The target was a sulfurtransferase TusA family protein from Sulfolobaceae.

Target sequence: MRVIDSIKVDRTDSCGERSPLFIIIKAIEKIKECGEAVEILMNDYDWYVSLKYILQIRGLDYKVEDKGKQDNFMKVQVIKDC

Starting antibody Fv, numbered sequentially along each chain: VH: QVQLQESGPGLVKPSETLSLTCTVSGFSISDAAIHWVRQAPGKGLEWLGVIGRGGRTNYNTPFTSRLTISVDTSKNQFSLKLSSVTAADTAVYYCARLLSDGLLHWGQGTLVTVSS VL: EIVLTQSPDFQSVTPKEKVTITCRASQSIDFFIHWYQQKPDQSPKLLIKHAAMLHSGIPSRFSGSGSGTDFTLTINSLEAEDAATYYCQQPYSSRLTFGQGTKLEIK

This is the structural model for those sequences.
């Protein structure tokens, strides 16, 4: 497993930025090769649920793992596990 | 329990400044993104702007010269000021809390009429 | 600016019928559309996020679909309490916009 990007998204918006889910999806799109992963710190469970749904609809068979909490954030790994 | 409540004058004279407050409870004000949305009588919803984490603001383009959104964390209040008002600014004004990309919690709204 | 155009503007419907409301975006916005319900004299209420994700506590007769530029809100068995105005809203841009609204009335 090789982590190619690490992002942190907060349920409160920083003004002038894209939605946190958009930021998550753009990070996921960087995954190209087997063994590549993205780590996401998020503080809203709805994004975890939405991420799984969007991966399913796009036909992306990526593994989504809940790696527990880090401070007040949930740590999520998304892995292309060929 | 999350609550938002708008308050301010019901009547404002043309050319003056419209001032509203949104008093909040049930969540951490320092972590909140509060949007302001208005609705002219019989019309649709119009997004005005947002104040987010760290007090950063983003205003809808038509309002950038007239609109100020601010926060006072000691009073659990967000504020909206709209300068140089006309009859076109008559509307119900809402504050709404953004959560998970959706405007989830809304105040009840307060009607502001701009009239002589 | 991303313009959202709803259709129809108004619809008079019979209870228990299926109702479909459309929202068309002026550019591709992927799945980034939300739907709100506003009953007379009330604030808007979030129904659906991200085209199809039903918000907690919303009746299952509501559903959403679509991607890109064309989106739909469906009410599969209309109830009298569903008389309201419905708005789509995009969070794709930092400048949020709403559709013009679709008013549903019950016969």

All structures and binding effects described here were computed, and none of the antibodies was made or assayed.

## Round 1: VH V50I

The mutation VH V50I decreased predicted affinity relative to the starting design, which served as the initial template. VH Val50, in CDR-H2, had made no consistent contact with the target, and the isoleucine variant could not be placed on the target reliably. The contacts did not explain why one extra methylene group mattered.

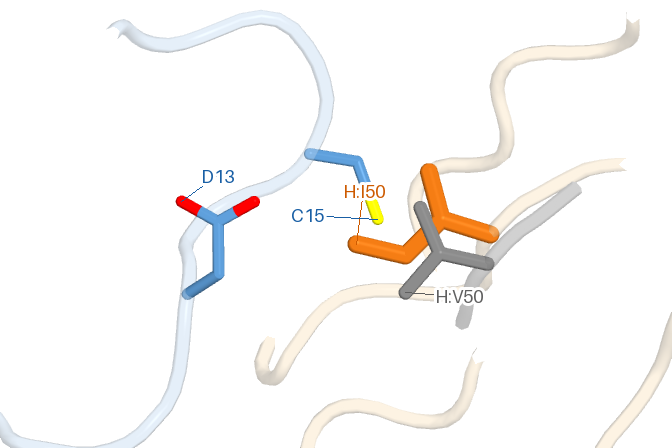
VH V50I overlaid on the template's pose, with the old side chain in gray, the new one in orange and target Asp13 and Cys15 in blue. The close-ups each come from a single predicted structure, whose polar contacts are dashed; the discussion ignores those that don't recur across predictions.

## Round 2: VL Y92W

VL Y92W was predicted to be harmful and was not kept. In the template, this CDR-L3 tyrosine rested against target Phe22, whereas with tryptophan no dependable binding mode emerged. Aromatic character alone was apparently not enough, perhaps because the fit depended on the size and shape of the tyrosine side chain.

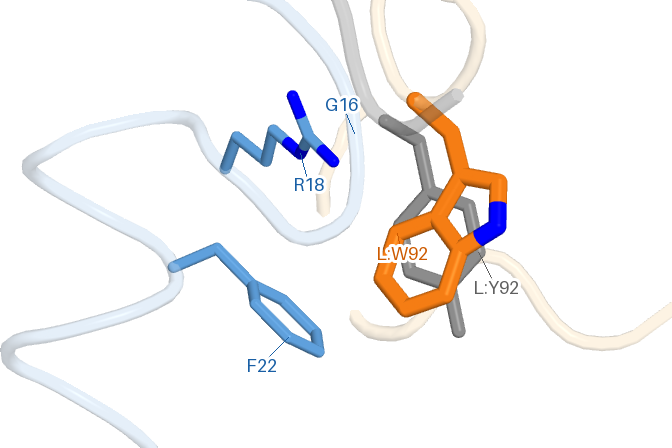
VL Y92W with target Gly16, Arg18 and Phe22.

## Round 3: VL P91D

With VL P91D, the antibody was predicted to bind worse, so the proline stayed. VL Pro91 had no persistent contact with the target, yet its replacement left the structure of the complex uncertain. Proline restricts the backbone, and a more flexible, charged residue may have disturbed the shape of CDR-L3.

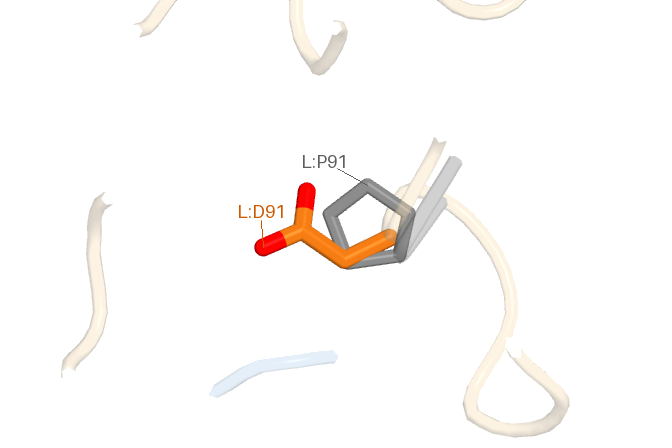
The site of VL P91D, with no target residue near enough to be shown.

## Round 4: VH D101W + VL A52D

Predicted affinity decreased with VH D101W + VL A52D, and neither mutation was retained. VH Asp101 in CDR-H3 had formed a hydrogen bond to target Trp47, while VL Ala52 in CDR-L2 lay against target Tyr53. The double mutant had no well-defined position on the target. Losing the hydrogen-bond acceptor or placing a charge beside an aromatic ring could each have been costly, but the two effects were not separated.

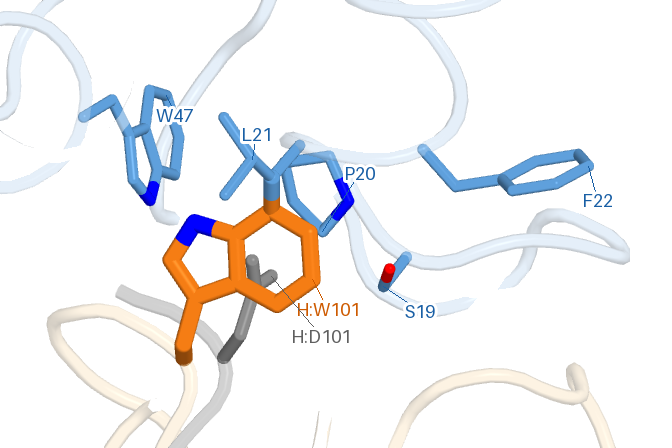
VH D101W with target Ser19, Pro20, Leu21, Phe22 and Trp47.

## Round 5: VL Y92T + VL S94D

The CDR-L3 pair VL Y92T + VL S94D was predicted to be harmful, leaving the template unchanged. Threonine removed the ring that had met target Phe22, and aspartate added a charge where VL Ser94 had made no regular contact. The resulting model was too uncertain to assign new contacts. Together with round 2, this suggested a preference for tyrosine at VL position 92, although the aspartate may have contributed to the loss.

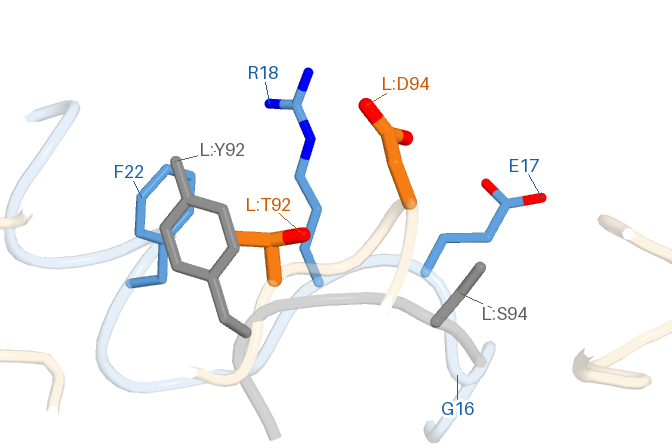
VL Y92T + VL S94D with target Gly16, Glu17, Arg18 and Phe22.

## Round 6: VL D30Y

The VL D30Y variant was predicted to bind worse and was set aside. VL Asp30, in CDR-L1, had formed a salt bridge with Arg58 on a target helix. A neutral tyrosine could not supply that charge pairing, which may be why the variant lacked a convincing bound arrangement.

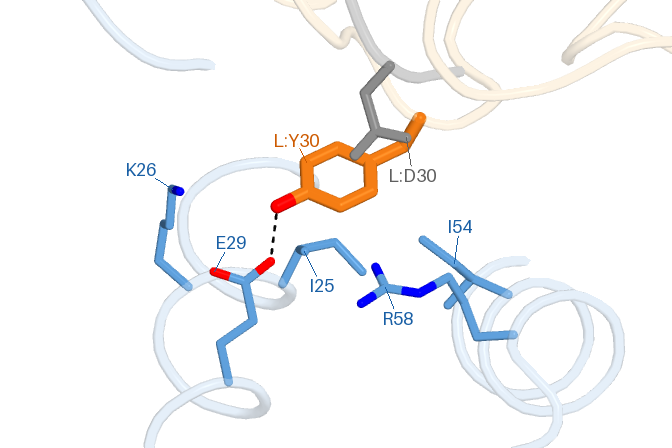
VL D30Y with target Ile25, Lys26, Glu29, Ile54 and Arg58.

## Round 7: VL H50F

VL H50F decreased predicted affinity, and the histidine was kept. This CDR-L2 residue had been in contact with target Leu21. Although phenylalanine is generally a good partner for leucine, the variant could not be positioned with any certainty. The site may have needed the smaller ring of histidine or its capacity for hydrogen bonding.

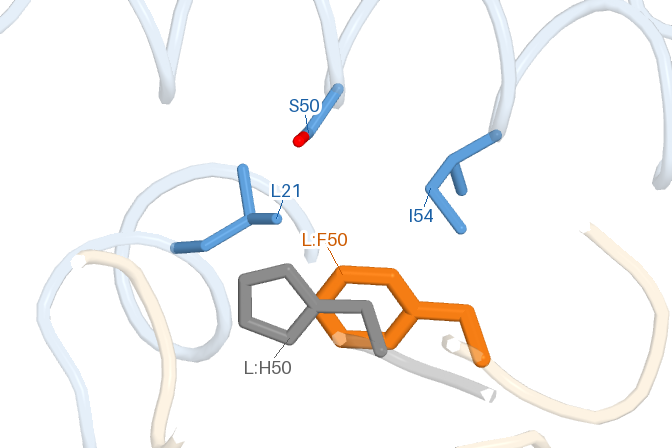
VL H50F with target Leu21, Ser50 and Ile54.

## Round 8: VH S100H

VH S100H increased predicted affinity, and the variant became the template. The CDR-H3 serine had only grazed target Arg11 and Trp47. Histidine lay against target Asp44, Asp46 and Trp47 and formed hydrogen bonds to both aspartates. Its polar ring probably suited a patch that combined acidic and aromatic side chains.

Nearby contacts also adjusted. VH Asp101 settled against target Trp47, and VL Met53 exchanged its contacts with target Asp46 and Val49 for contact with Tyr53.

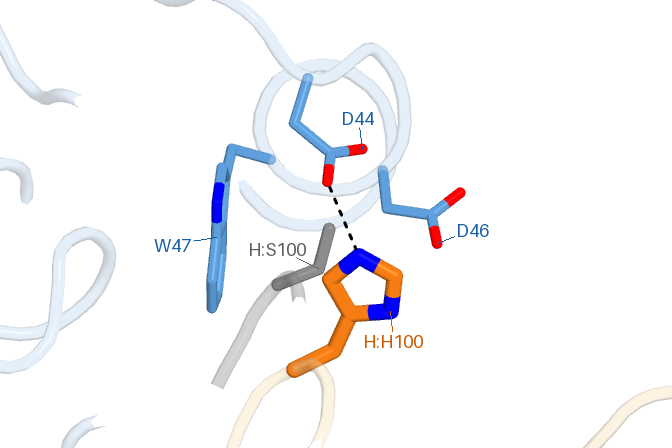
VH S100H with target Asp44, Asp46 and Trp47.

## Round 9: VL M53W

Against the new template, VL M53W was predicted to be harmful and was dropped. The CDR-L2 methionine had touched target Ser50 and Tyr53, whereas tryptophan touched Val49 and Ser50. A flexible side chain may have followed this helical surface better than a rigid indole. A new salt bridge elsewhere, between VH Arg53 and target Asp10, did not make up the difference.

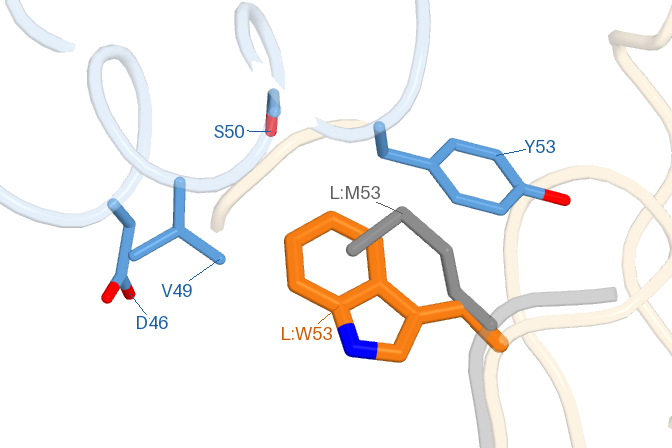
VL M53W with target Asp46, Val49, Ser50 and Tyr53.

## Round 10: VH A32R + VL F32Y

The antibody carrying VH A32R + VL F32Y was predicted to bind worse, so both mutations were discarded. VH Ala32 in CDR-H1 had only brushed target Asp13. Arginine formed a salt bridge with it, but also pressed against the similarly charged target Arg11. In CDR-L1, VL Phe32 had contacted target Phe22 and Ile25, and tyrosine kept only Phe22.

Backbone hydrogen bonds appeared between VH Ala33 and target Asp13 and between VL Ala52 and target Tyr53. Charge repulsion, reduced hydrophobic contact or both may have outweighed these gains.

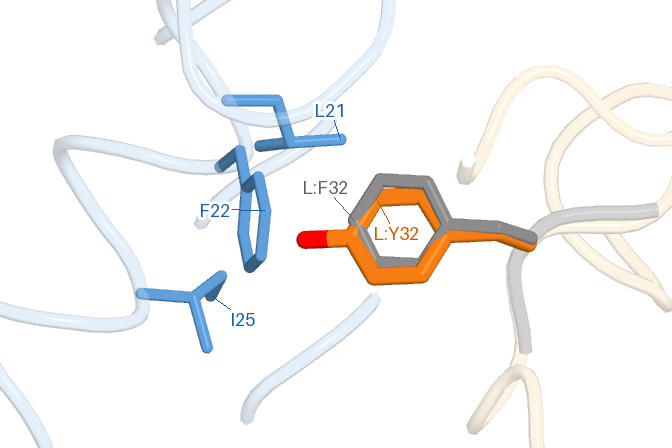
VL F32Y with target Leu21, Phe22 and Ile25.

## Round 11: VH L98E

Predicted affinity decreased with VH L98E, and the template kept its leucine. This CDR-H3 side chain had lain along target loop residues Asp13, Ser14 and Cys15. Glutamate instead formed a hydrogen bond to Ser14, and the antibody shifted, bringing VH Val50 against target Cys15 and VL Met53 against target Val49. The likely costs were the lost nonpolar packing and a negative charge near target Asp13.

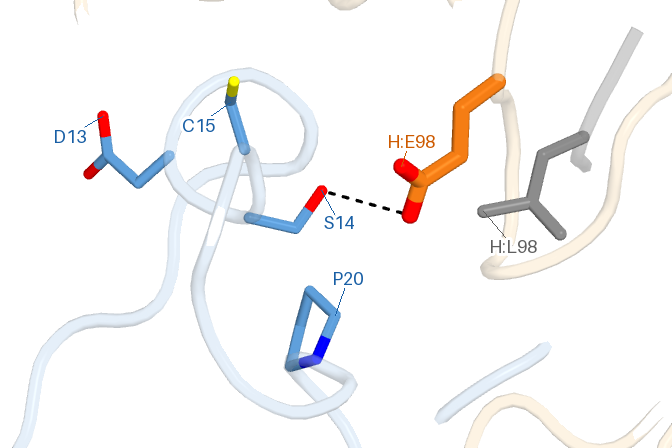
VH L98E with target Asp13, Ser14, Cys15 and Pro20.

## Round 12: VH N58D + VL F31V

VH N58D + VL F31V produced a large increase in predicted affinity, and both mutations entered the template. VH position 58, in CDR-H2, had no lasting target contact as either residue. In CDR-L1, VL Phe31 had contacted target Ile25, Ile54 and Ile57, while the smaller valine sat against Tyr53 and Ile54.

Across the interface, VH His100 gained packing and a backbone-to-backbone hydrogen bond with target Thr12, and VL Met53 regained contact with target Val49. Less bulk may have let the antibody seat more favorably, or the added charge may have acted indirectly. Neither mutation was tried alone, so neither could be given the credit.

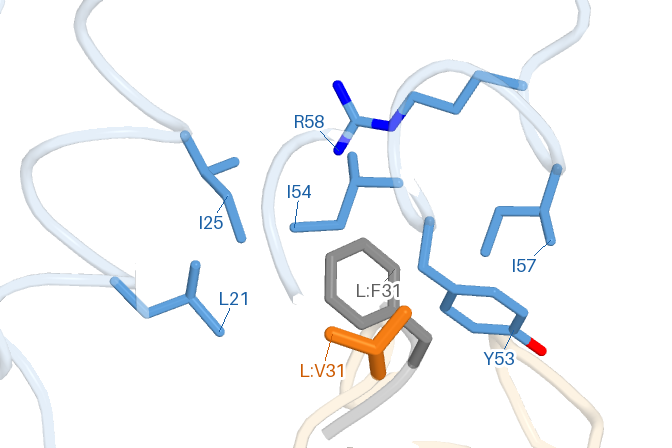
VL F31V with target Leu21, Ile25, Tyr53, Ile54, Ile57 and Arg58.

## Round 13: VH A32G

VH A32G was predicted to be harmful and was not carried forward. In this template, the CDR-H1 alanine had no stable target contact, and glycine made only a marginal one with target Thr12. VH Leu99 gained contact with target Arg11, but VH His100 lost both its packing and its backbone hydrogen bond with Thr12. The alanine may therefore have helped to hold the neighboring CDR-H3 in place.

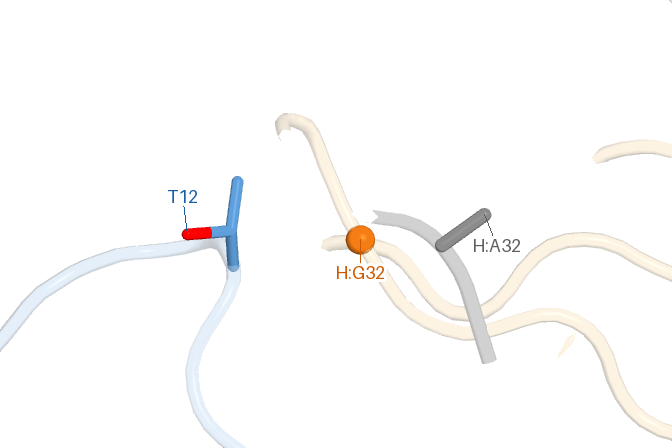
VH A32G with target Thr12.

## Round 14: VH D31Y

VH D31Y was predicted to be harmless but offered no clear gain, so the template stood. Aspartate and tyrosine both made only glancing contact with target Asp13. This CDR-H1 position probably lay too near the edge of the interface for the change in charge and size to matter.

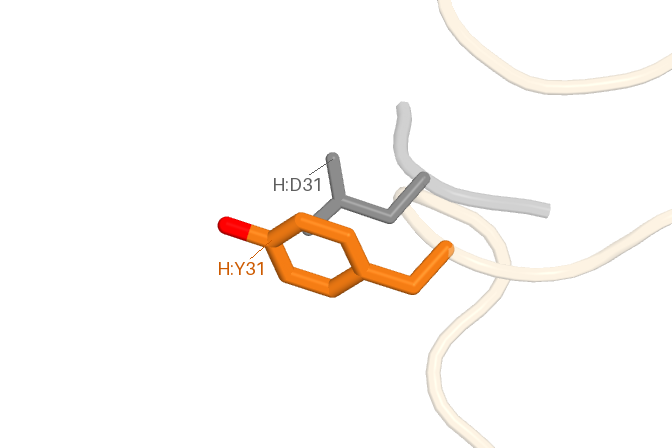
The site of VH D31Y, with no target residue within drawing range.

## Round 15: VL I33L

With VL I33L, the antibody was predicted to bind better, and the mutation joined the template. Neither isoleucine nor leucine at this CDR-L1 position engaged the target consistently, and the only contact change was that VL Val31 no longer touched target Tyr53. The contacts did not account for the gain, though altered packing beneath the loop was one possibility.

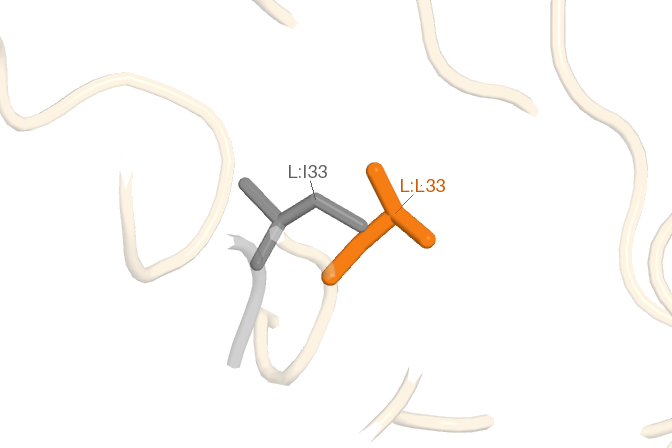
The site of VL I33L, with no target residue close enough to appear.

## Round 16: VL V31I

VL V31I decreased predicted affinity, so valine remained. Valine had contacted only target Ile54, whereas isoleucine also reached Leu21 and Tyr53. VH Asp101 and VL His50 gained contact with target Trp47, and VL His50 formed a hydrogen bond to target Ser50.

However, VL His50 and VL Ala52 lost their backbone hydrogen bonds with target Tyr53, and VH His100 lost its packing against target Asp46. The extra bulk seemed to have displaced interactions worth more than those it added, consistent with a preference for a compact residue here.

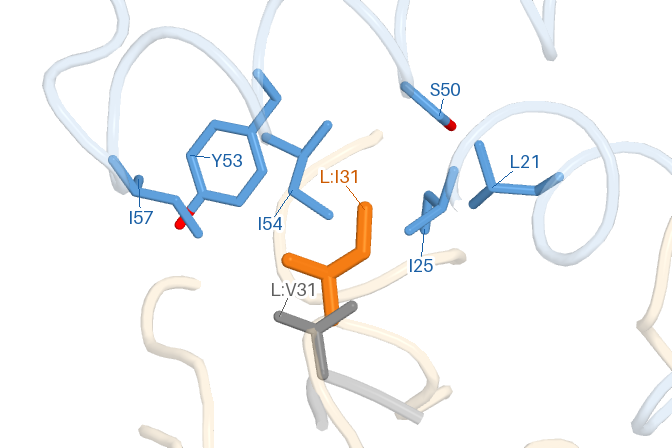
VL V31I with target Leu21, Ile25, Ser50, Tyr53, Ile54 and Ile57.

## Final design and target preferences

The best design was the template from round 15, carrying VH N58D + VH S100H + VL F31V + VL I33L. It was predicted to bind far better than the starting antibody, and its interface was modelled with confidence.

Final sequence: VH: QVQLQESGPGLVKPSETLSLTCTVSGFSISDAAIHWVRQAPGKGLEWLGVIGRGGRTDYNTPFTSRLTISVDTSKNQFSLKLSSVTAADTAVYYCARLLHDGLLHWGQGTLVTVSS VL: EIVLTQSPDFQSVTPKEKVTITCRASQSIDVFLHWYQQKPDQSPKLLIKHAAMLHSGIPSRFSGSGSGTDFTLTINSLEAEDAATYYCQQPYSSRLTFGQGTKLEIK

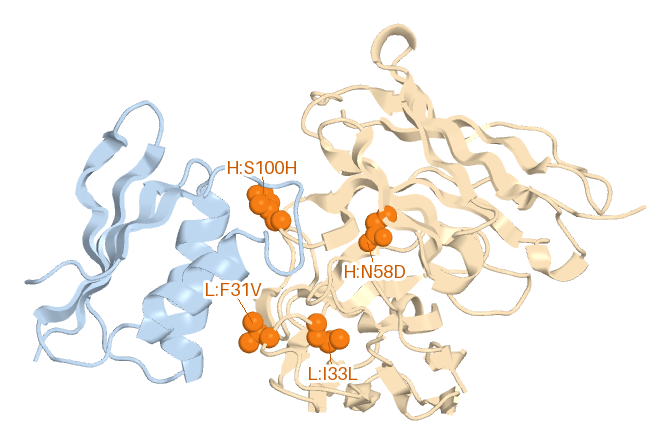
The whole final complex, with the target in pale blue, the antibody in pale orange and the side chains that differ from the start as orange spheres.

On the VH side, the predictions favored a nonpolar leucine at position 98 along target Asp13 to Cys15. They also favored a polar ring at VH position 100, where histidine linked target Thr12 with the patch formed by Asp44, Asp46 and Trp47. In the final model, VH Asp101 formed a hydrogen bond to target Ser19, and VH Arg53 paired with target Asp13 despite lying near Arg11.

Against the target helices, the predictions favored aromatic VL Phe32 and VL Tyr92 around target Phe22, and a compact VL Val31 at target Ile54. Target Tyr53 was met by polar VL His50, small VL Ala52 and flexible VL Met53. Complementary charges completed this surface, with VL Asp30 facing target Arg58 and the framework residue VL Lys49 facing target Asp46. Outside the direct contacts, leucine was preferred at VL position 33, while VH Asp58 was supported only in combination with VL Val31.

The predictions disfavored extra bulk at VL positions 31, 50, 53 and 92, an acidic residue at VH position 98, and tyrosine in place of VL Asp30. The substitutions tried alone at VH Ala32, VH Val50 and VL Pro91 were also unfavorable, even though those residues had shown little target contact. Overall, the predictions favored side chains that fitted while preserving the surrounding hydrogen bonds over those that simply touched more of the target.